The starting design was a 74-residue, three-helix minibinder against an AraC/XylS-type helix-turn-helix domain protein from Aminobacter.

Target sequence: MSSPFRPAAAGRLGNNDVAKRLTLLRLGRIGGVLQFIDANLHRPDLDLALLMQQFRMSRAHLYRMFAGDGGVRAVIRDRRLNAAYRQLLSHQGKTGSITSIAHRLGFSSSNQFLRAFREQFGVTPSEVRHEGMSIGERGLQAHLRKVKR

Starting binder sequence: SSKELKKFAKRMERRIKRLAKAKSPEEFVDEAEELAKEIKEKLKKLPGFLRSPLKEFFQDAFLRAASEFVRRNQ

Here is the predicted structure of the unmutated complex.
């Protein structure tokens, strides 16, 4: 307790500024992990073990990092599904099989892809491909009618 | 409509990008939390078809703004 040069700024500025700096550093690490995930969605070996090796992070650390999102596996799946959704809306997504889109995005089973896609979005990949932006308006209108009942 | 939602997303993205010009980490985080609450309230009214891709879009925008803030203040 007798430090002759205890930093008055650190002690009197309070821990709020330090906590906010730590929050920003944590967000930077999260961003790096997500950027790597997004660049590697095509890889069948994109999983918790790959992230642990790539970032030198423990299983517990990665679990805590994404706990609010349901864990690393859920984050990867959700990003793959959102990427598939964007491809189906694009002009390039109007061609080719839905099965090939799923495979390119790291899904090993087209049936698992179709179920996960419907669970995530409430619509099928075929519906998104054929209806495009109008499926969004129809879905919103149907959602609002359900809420009003 | 989807056009109104697209305008909302562009407006929010611009507000998120301005966070990188915050004067302090406290200003950045406090303003980001307030903005995130506004976005969360809008998104919870949406079906999953719209909510899921927009949630990802905004999450990525916040992370980019945080990265840029750190870069500018190093």
């Amino acid at each position: 307790m007798s430090s002759p040069f205890r930093p008055a700024a650190a002690g009197r500025l309070g821990n709020n500024d330090v906590a906010k700096r730590l929050t920003l550093l944590r967000l930077g690490r999260i961003g790096g992990v997500l950027q790597f995930i997004d660049a590697n969605l095509h890889r069948p070996d994109l999983d918790l073990a790959l992230l642990m090796q790539q970032f030198r992070m423990s299983r517990a650390h990665l679990y805590r990092m994404f706990a609010g999102d349901g864990g690393v596996r859920a984050v990867i799946r959700d990003r793959r599904l959102n990427a598939a959704y964007r491809q189906l809306l694009s002009h390039q997504g109007k061609t080719g099989s839905i099965t090939s889109i799923a495979h390119r995005l790291g899904f090993s089973s087209s049936n698992q892809f179709l179920r996960a896609f419907r669970e995530q979005f409430g619509v099928t990949p075929s519906e998104v491909r054929h209806e495009g932006m109008s499926i969004g308006e129809r879905g919103l209108q149907a959602h609002l009618r359900k809420v009003k009942r | 409509s989807s056009k109104e939602l697209k305008k909302f997303a562009k407006r929010m993205e611009r507000r998120i990008k301005r966070l990188a010009k915050a004067k302090s980490p406290e200003e950045f985080v406090d303003e980001a939390e307030e903005l995130a609450k506004e976005i969360k309230e809008k998104l919870k009214k949406l079906p999953g078809f719209l909510r899921s891709p927009l949630k990802e879009f905004f999450q990525d925008a916040f992370l980019r703004a945080a990265s840029e803030f750190v870069r500018r203040n190093q």

The binder's second helix lay against target K20, R21 and L24. Its third ran from target Y85 and F121, past R79, N82 and R86, to a largely nonpolar patch at L24, L27 and I30. All structures and binding outcomes here were computed, not measured. Each candidate introduced mutations into the incumbent, the best binder up to that point.

## Candidate 1

The model indicated that G48→Q strengthened the interface. Glycine, early in the third helix, had only grazed target Q120 and F121. Glutamine lay against F121 and hydrogen-bonded to the target backbone at E119 and Q120, which probably outweighed the contacts lost by nearby binder residues. This candidate became the incumbent.

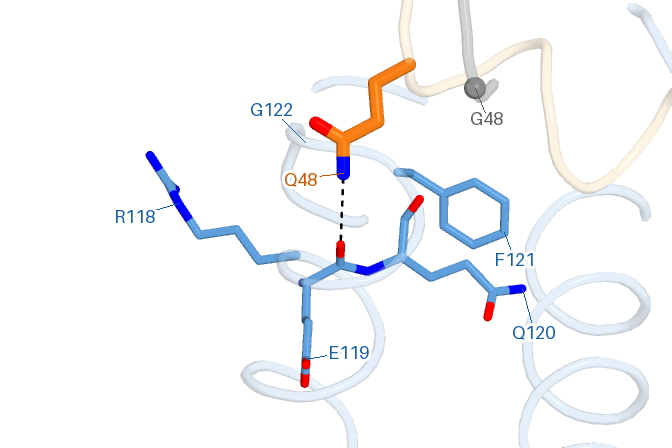
G48→Q beside target E119, Q120 and F121, with the old side chain gray, the new one orange and target residues blue. In every panel, a dashed line is a polar contact in that particular model; only those that persist from model to model count as bonds in the text.

## Candidate 2

Carrying P25→F/S52→Q/E56→N, the predicted complex appeared far less stable than the incumbent's. F25 lost proline's contact with target K20, Q52 lost serine's hydrogen bonds to target N82 and Q120, and N56 gave up the N82 hydrogen bond and R86 salt bridge. The thinned polar network was a plausible cause, though no mutation was isolated. The candidate was discarded.

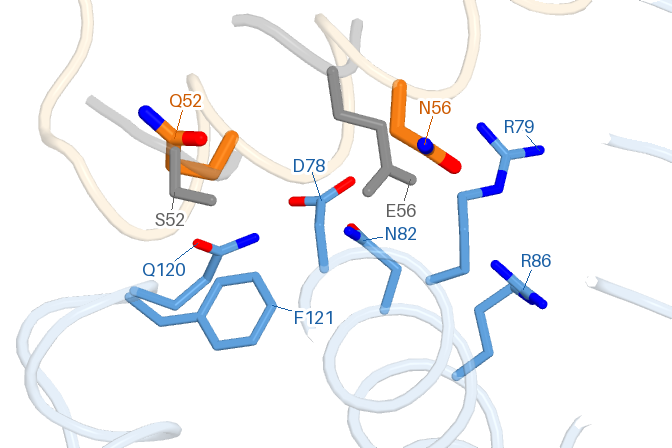
E56→N and S52→Q near target R79, N82, R86 and Q120.

## Candidate 3

After S2→D/E56→Q/F69→L, the binder was predicted to hold the target about as tightly as the incumbent did. Q56 lost the salt bridge to target R86 but kept the hydrogen bond to N82. L69 preserved the nonpolar contact with target L24, and D2 merely brushed target L140. None was retained.

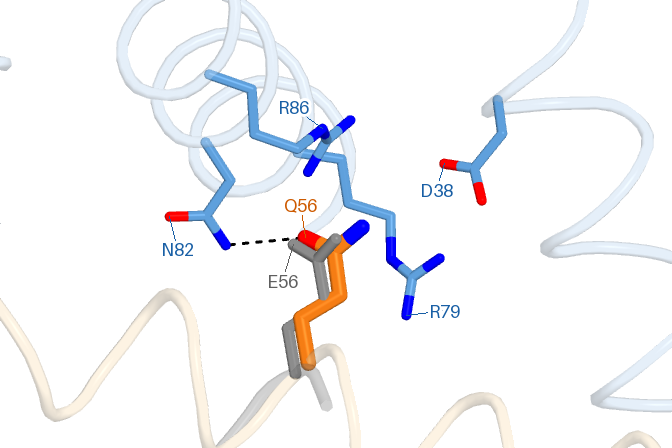
E56→Q among target D38, R79, N82 and R86.

## Candidate 4

In the model, D60→Y weakened the interface. Aspartate, in the third helix, had formed a salt bridge with target R79 despite lying near the acidic D38. Tyrosine hydrogen-bonded to both and to the target's L34 backbone, but binder L63 lost contact with target I30. The new bonds apparently did not repay the lost charge pairing and disturbed packing, and D60 stayed.

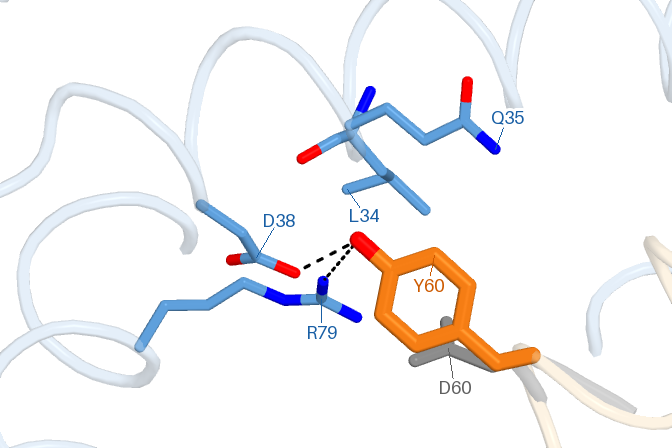
D60→Y near target L34, D38 and R79, with the old binder superimposed on the new pose.

## Candidate 5

With E56→Q alone, the modelled complex appeared as stable as the incumbent's. Glutamine again gave up the salt bridge to target R86 while still touching R79 and hydrogen-bonding to N82. This suggested that the charge at position 56 was dispensable. The incumbent stood.

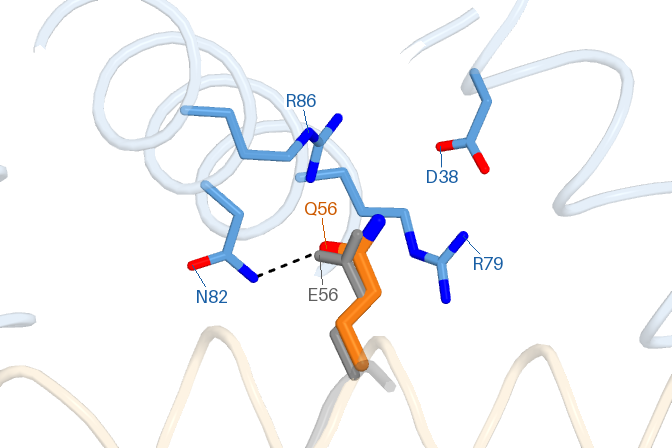
E56→Q with target R79, N82 and R86.

## Candidate 6

After L5→V/D30→E/F69→D, the predicted grip was looser than the incumbent's. Position 5 had no steady target contact in either form, and E30 kept the salt bridge to target K20. D69 scarcely reached target L24, against which phenylalanine had rested. Trading a nonpolar contact for a charge was the likeliest cost, although it was not tested alone. The mutations were dropped.

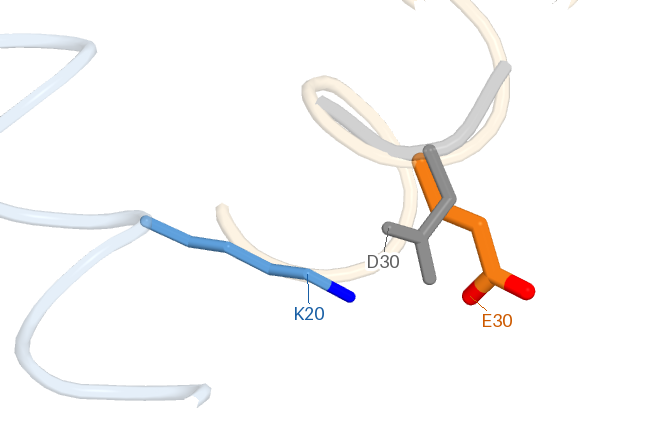
D30→E beside target K20, with the old binder superimposed on the new pose.

## Candidate 7

The model found that K3→P left the interface about as strong. Neither residue engaged the target, and proline is often tolerated in a helix's first turn. Binder Q48 lost its hydrogen bond to the target's Q120 backbone without evident cost. The mutation was not kept.

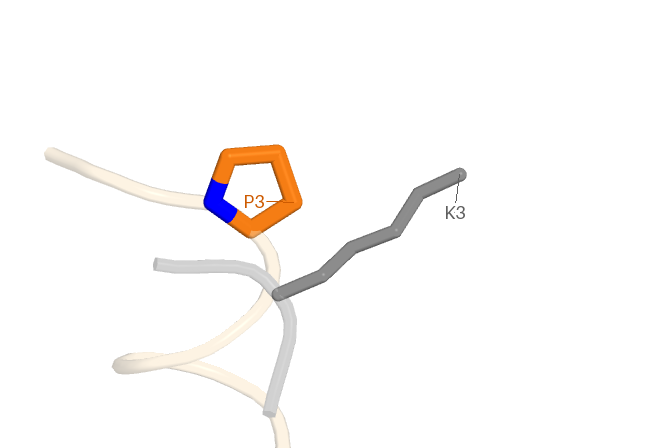
K3→P, with the old binder superimposed on the new pose and no target residue close enough to draw.

## Candidate 8

Carrying S2→A/F49→Y/F57→Y, the complex appeared as stable as the incumbent's in the prediction. The pose shifted, and A2 met target G136 and E137. Y49 kept phenylalanine's contacts with target Y85 and F121 and added a hydrogen bond to E137. Y57, at a previously unengaged position, reached target H143, L144 and V147. The contacts did not explain the lack of gain, and the incumbent remained.

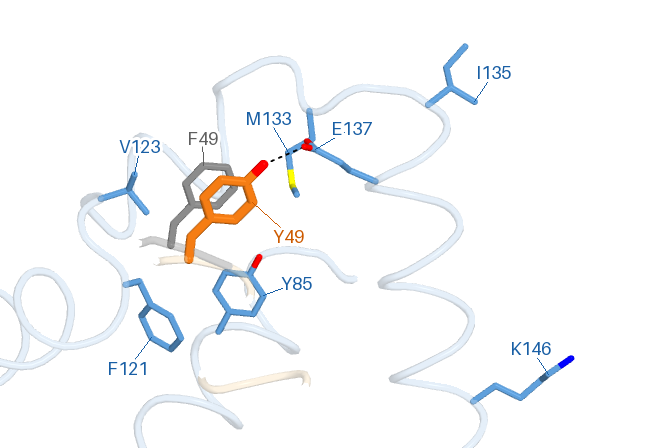
F49→Y among target Y85, F121, M133 and E137.

## Candidate 9

After E56→D, the binder was expected to hold on more loosely than the incumbent. Aspartate kept the hydrogen bond to target N82 and paired with R79 instead of R86, but the pose shifted and its charge lay near target D78. Since neutral glutamine had been tolerated, shorter reach and repulsion were more plausible causes than losing R86. E56 stayed.

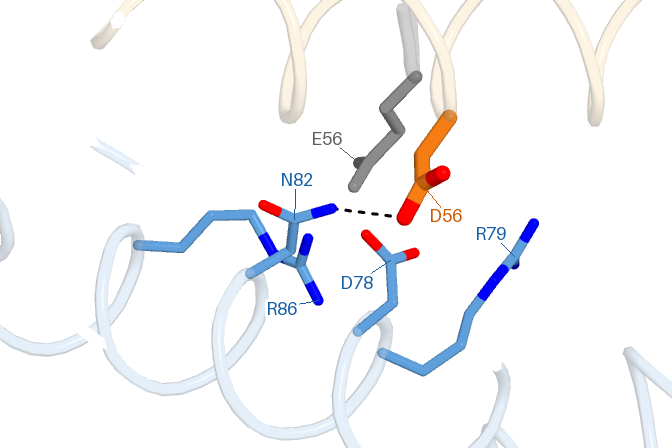
E56→D near target D78, R79, N82 and R86.

## Candidate 10

According to the model, S2→Q/K10→H/L54→F left interface strength essentially unchanged. Q2 gained a contact with target M133, while positions 10 and 54 had no steady partner before or after. So small a change in contacts was consistent with the outcome, and none was carried forward.

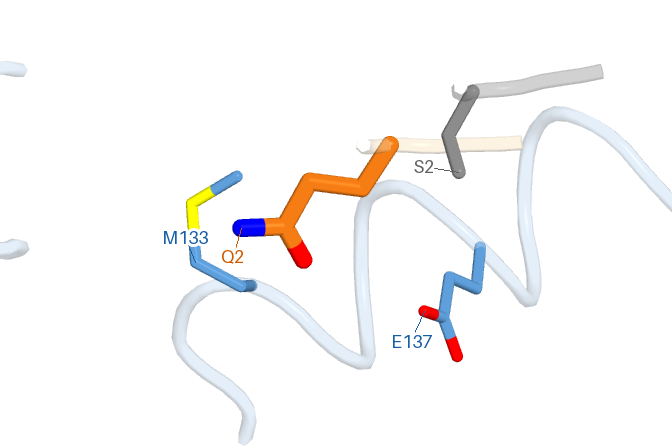
S2→Q near target M133 and E137, with the old binder superimposed on the new pose.

## Candidate 11

With F28→Y/Q48→E/L54→K, the computed complex appeared far less stable than the incumbent's. Y28 still touched target L24, but E48 lost glutamine's hydrogen bonds to the target backbone at E119 and Q120, and the pose shifted. Unlike an amide, a carboxylate cannot donate to backbone carbonyls. K54 made no steady target contact but may have disturbed the binder's own packing, so the cause remained uncertain. All were discarded.

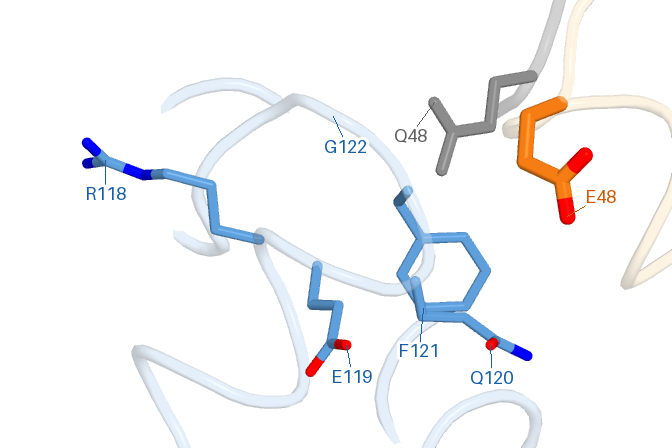
Q48→E beside target E119, Q120 and F121.

## Candidate 12

After F49→R/V70→I/Q74→M, the binder was predicted to hold the target more tightly than the incumbent did. R49 gave up phenylalanine's contacts with target Y85 and I135, kept the backbone hydrogen bond to F121 and formed a salt bridge with E137. I70 settled against target L24, which valine had only skimmed, and the terminal M74 reached target R21, L24 and L25, where glutamine had made no steady contact.

The pose shifted, bringing binder S2 to target S134 and G136, and binder L5 to L140. Charge pairing and added nonpolar burial could both have helped, but their shares were not separable. This candidate became the incumbent.

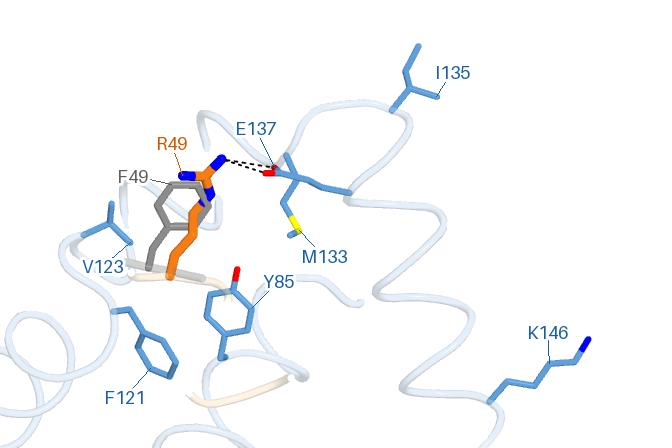
F49→R among target Y85, F121 and E137.

## Candidate 13

The model indicated that A66→E greatly weakened the interface. Both residues contacted target L27 from the third helix, but glutamate brought bulk and charge to a nonpolar site. Binder P25 also lost contact with target R21 and L24. Crowding and the cost of burying a carboxylate were likely explanations, and A66 stayed.

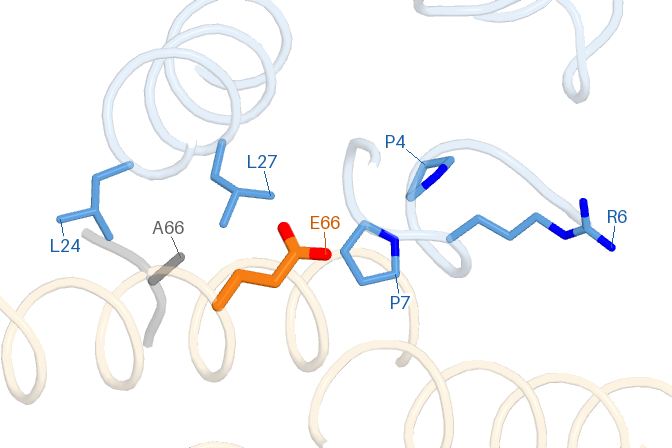
A66→E near target P4, L24 and L27.

## Candidate 14

Carrying R18→A/E56→Q/L63→Y, the predicted complex appeared as stable as the incumbent's. Position 18 made no steady target contact. Q56 kept the hydrogen bond to target N82 and lost salt bridges to R79, R86 and K148, perhaps offset by removing a negative charge near target D38. Y63 added target L34 to leucine's contacts. The incumbent was unchanged.

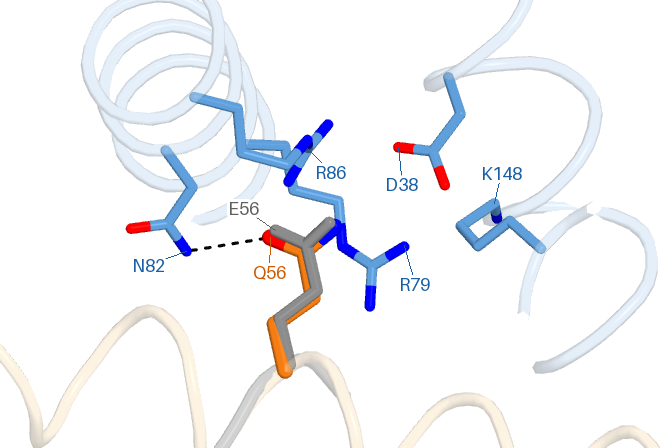
E56→Q among target D38, R79, N82, R86 and K148.

## Candidate 15

After L63→Y alone, the modelled grip was about as tight as the incumbent's. Tyrosine retained leucine's contacts with target L27, I30 and G31 and extended to P4 and L34, while binder F28 lost target F5. The site seemed to accept a larger side chain without rewarding it, and L63 was kept.

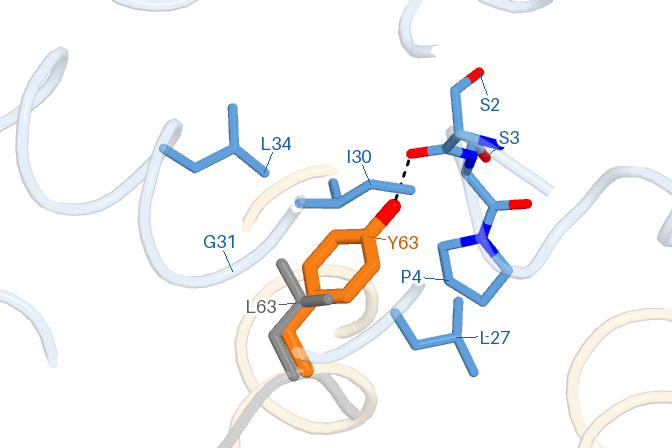
L63→Y against target P4, L27, I30, G31 and L34.

## Candidate 16

In the model, P25→L weakened the interface. Leucine, at the start of the second helix, kept proline's contacts with target K20 and L24 but lost R21. Binder V29 and M74 also lost contact with target L24 and R21, respectively. Proline's compact, rigid ring probably helped seat this end of the binder, and it was retained.

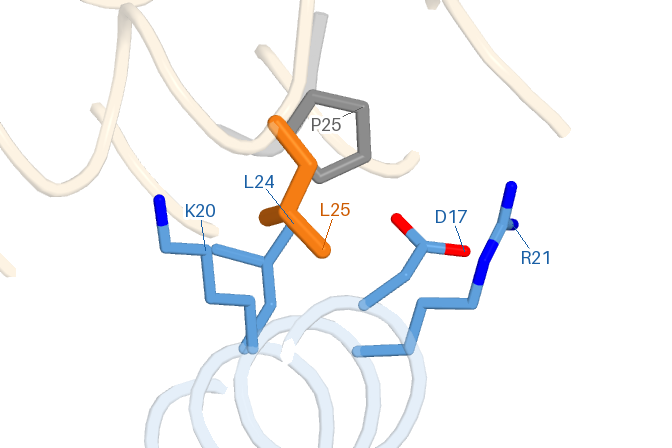
P25→L near target K20, R21 and L24.

## Final design and target preferences

Candidate 12 was the best overall, carrying G48→Q/F49→R/V70→I/Q74→M. Its interface was confidently modelled, and it was predicted to bind far better than the starting design.

Final binder sequence: SSKELKKFAKRMERRIKRLAKAKSPEEFVDEAEELAKEIKEKLKKLPQRLRSPLKEFFQDAFLRAASEFIRRNM

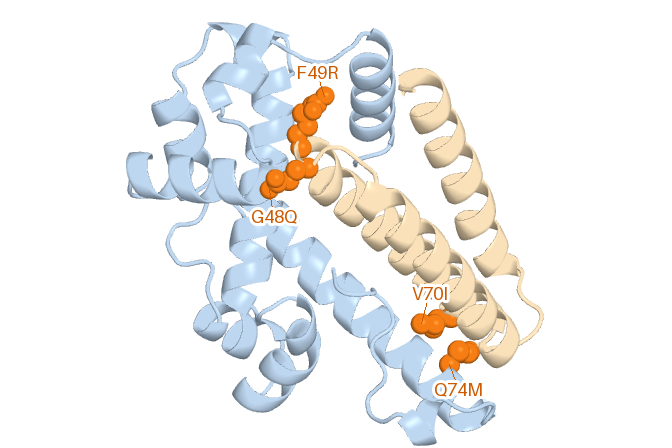
The final complex, with the target pale blue, the binder pale orange and side chains that differ from the start shown as orange spheres.

The predictions favored nonpolar cover over target L24, L25, L27 and I30, supplied by binder P25, F28, V29, L63, A66, F69, I70 and M74. Proline was preferred at 25 and alanine at 66, while position 63 accepted tyrosine and 69 appeared to accept leucine.

Around target R79 and N82, they favored aspartate at binder position 60 and glutamate or glutamine at 56, alongside the hydrogen-bonding S52. Near target E119 to F121, they favored glutamine at 48 to bond with the backbone. Arginine at 49 paired with target E137, though its benefit, like that of I70 and M74, was seen only in combination.

The predictions disfavored glutamate at 66, aspartate at 56, tyrosine at 60 and leucine at 25. Acidic residues at 48 and 69 were also suspect, on evidence from combined mutations. Extra contacts alone did not reliably improve predicted binding.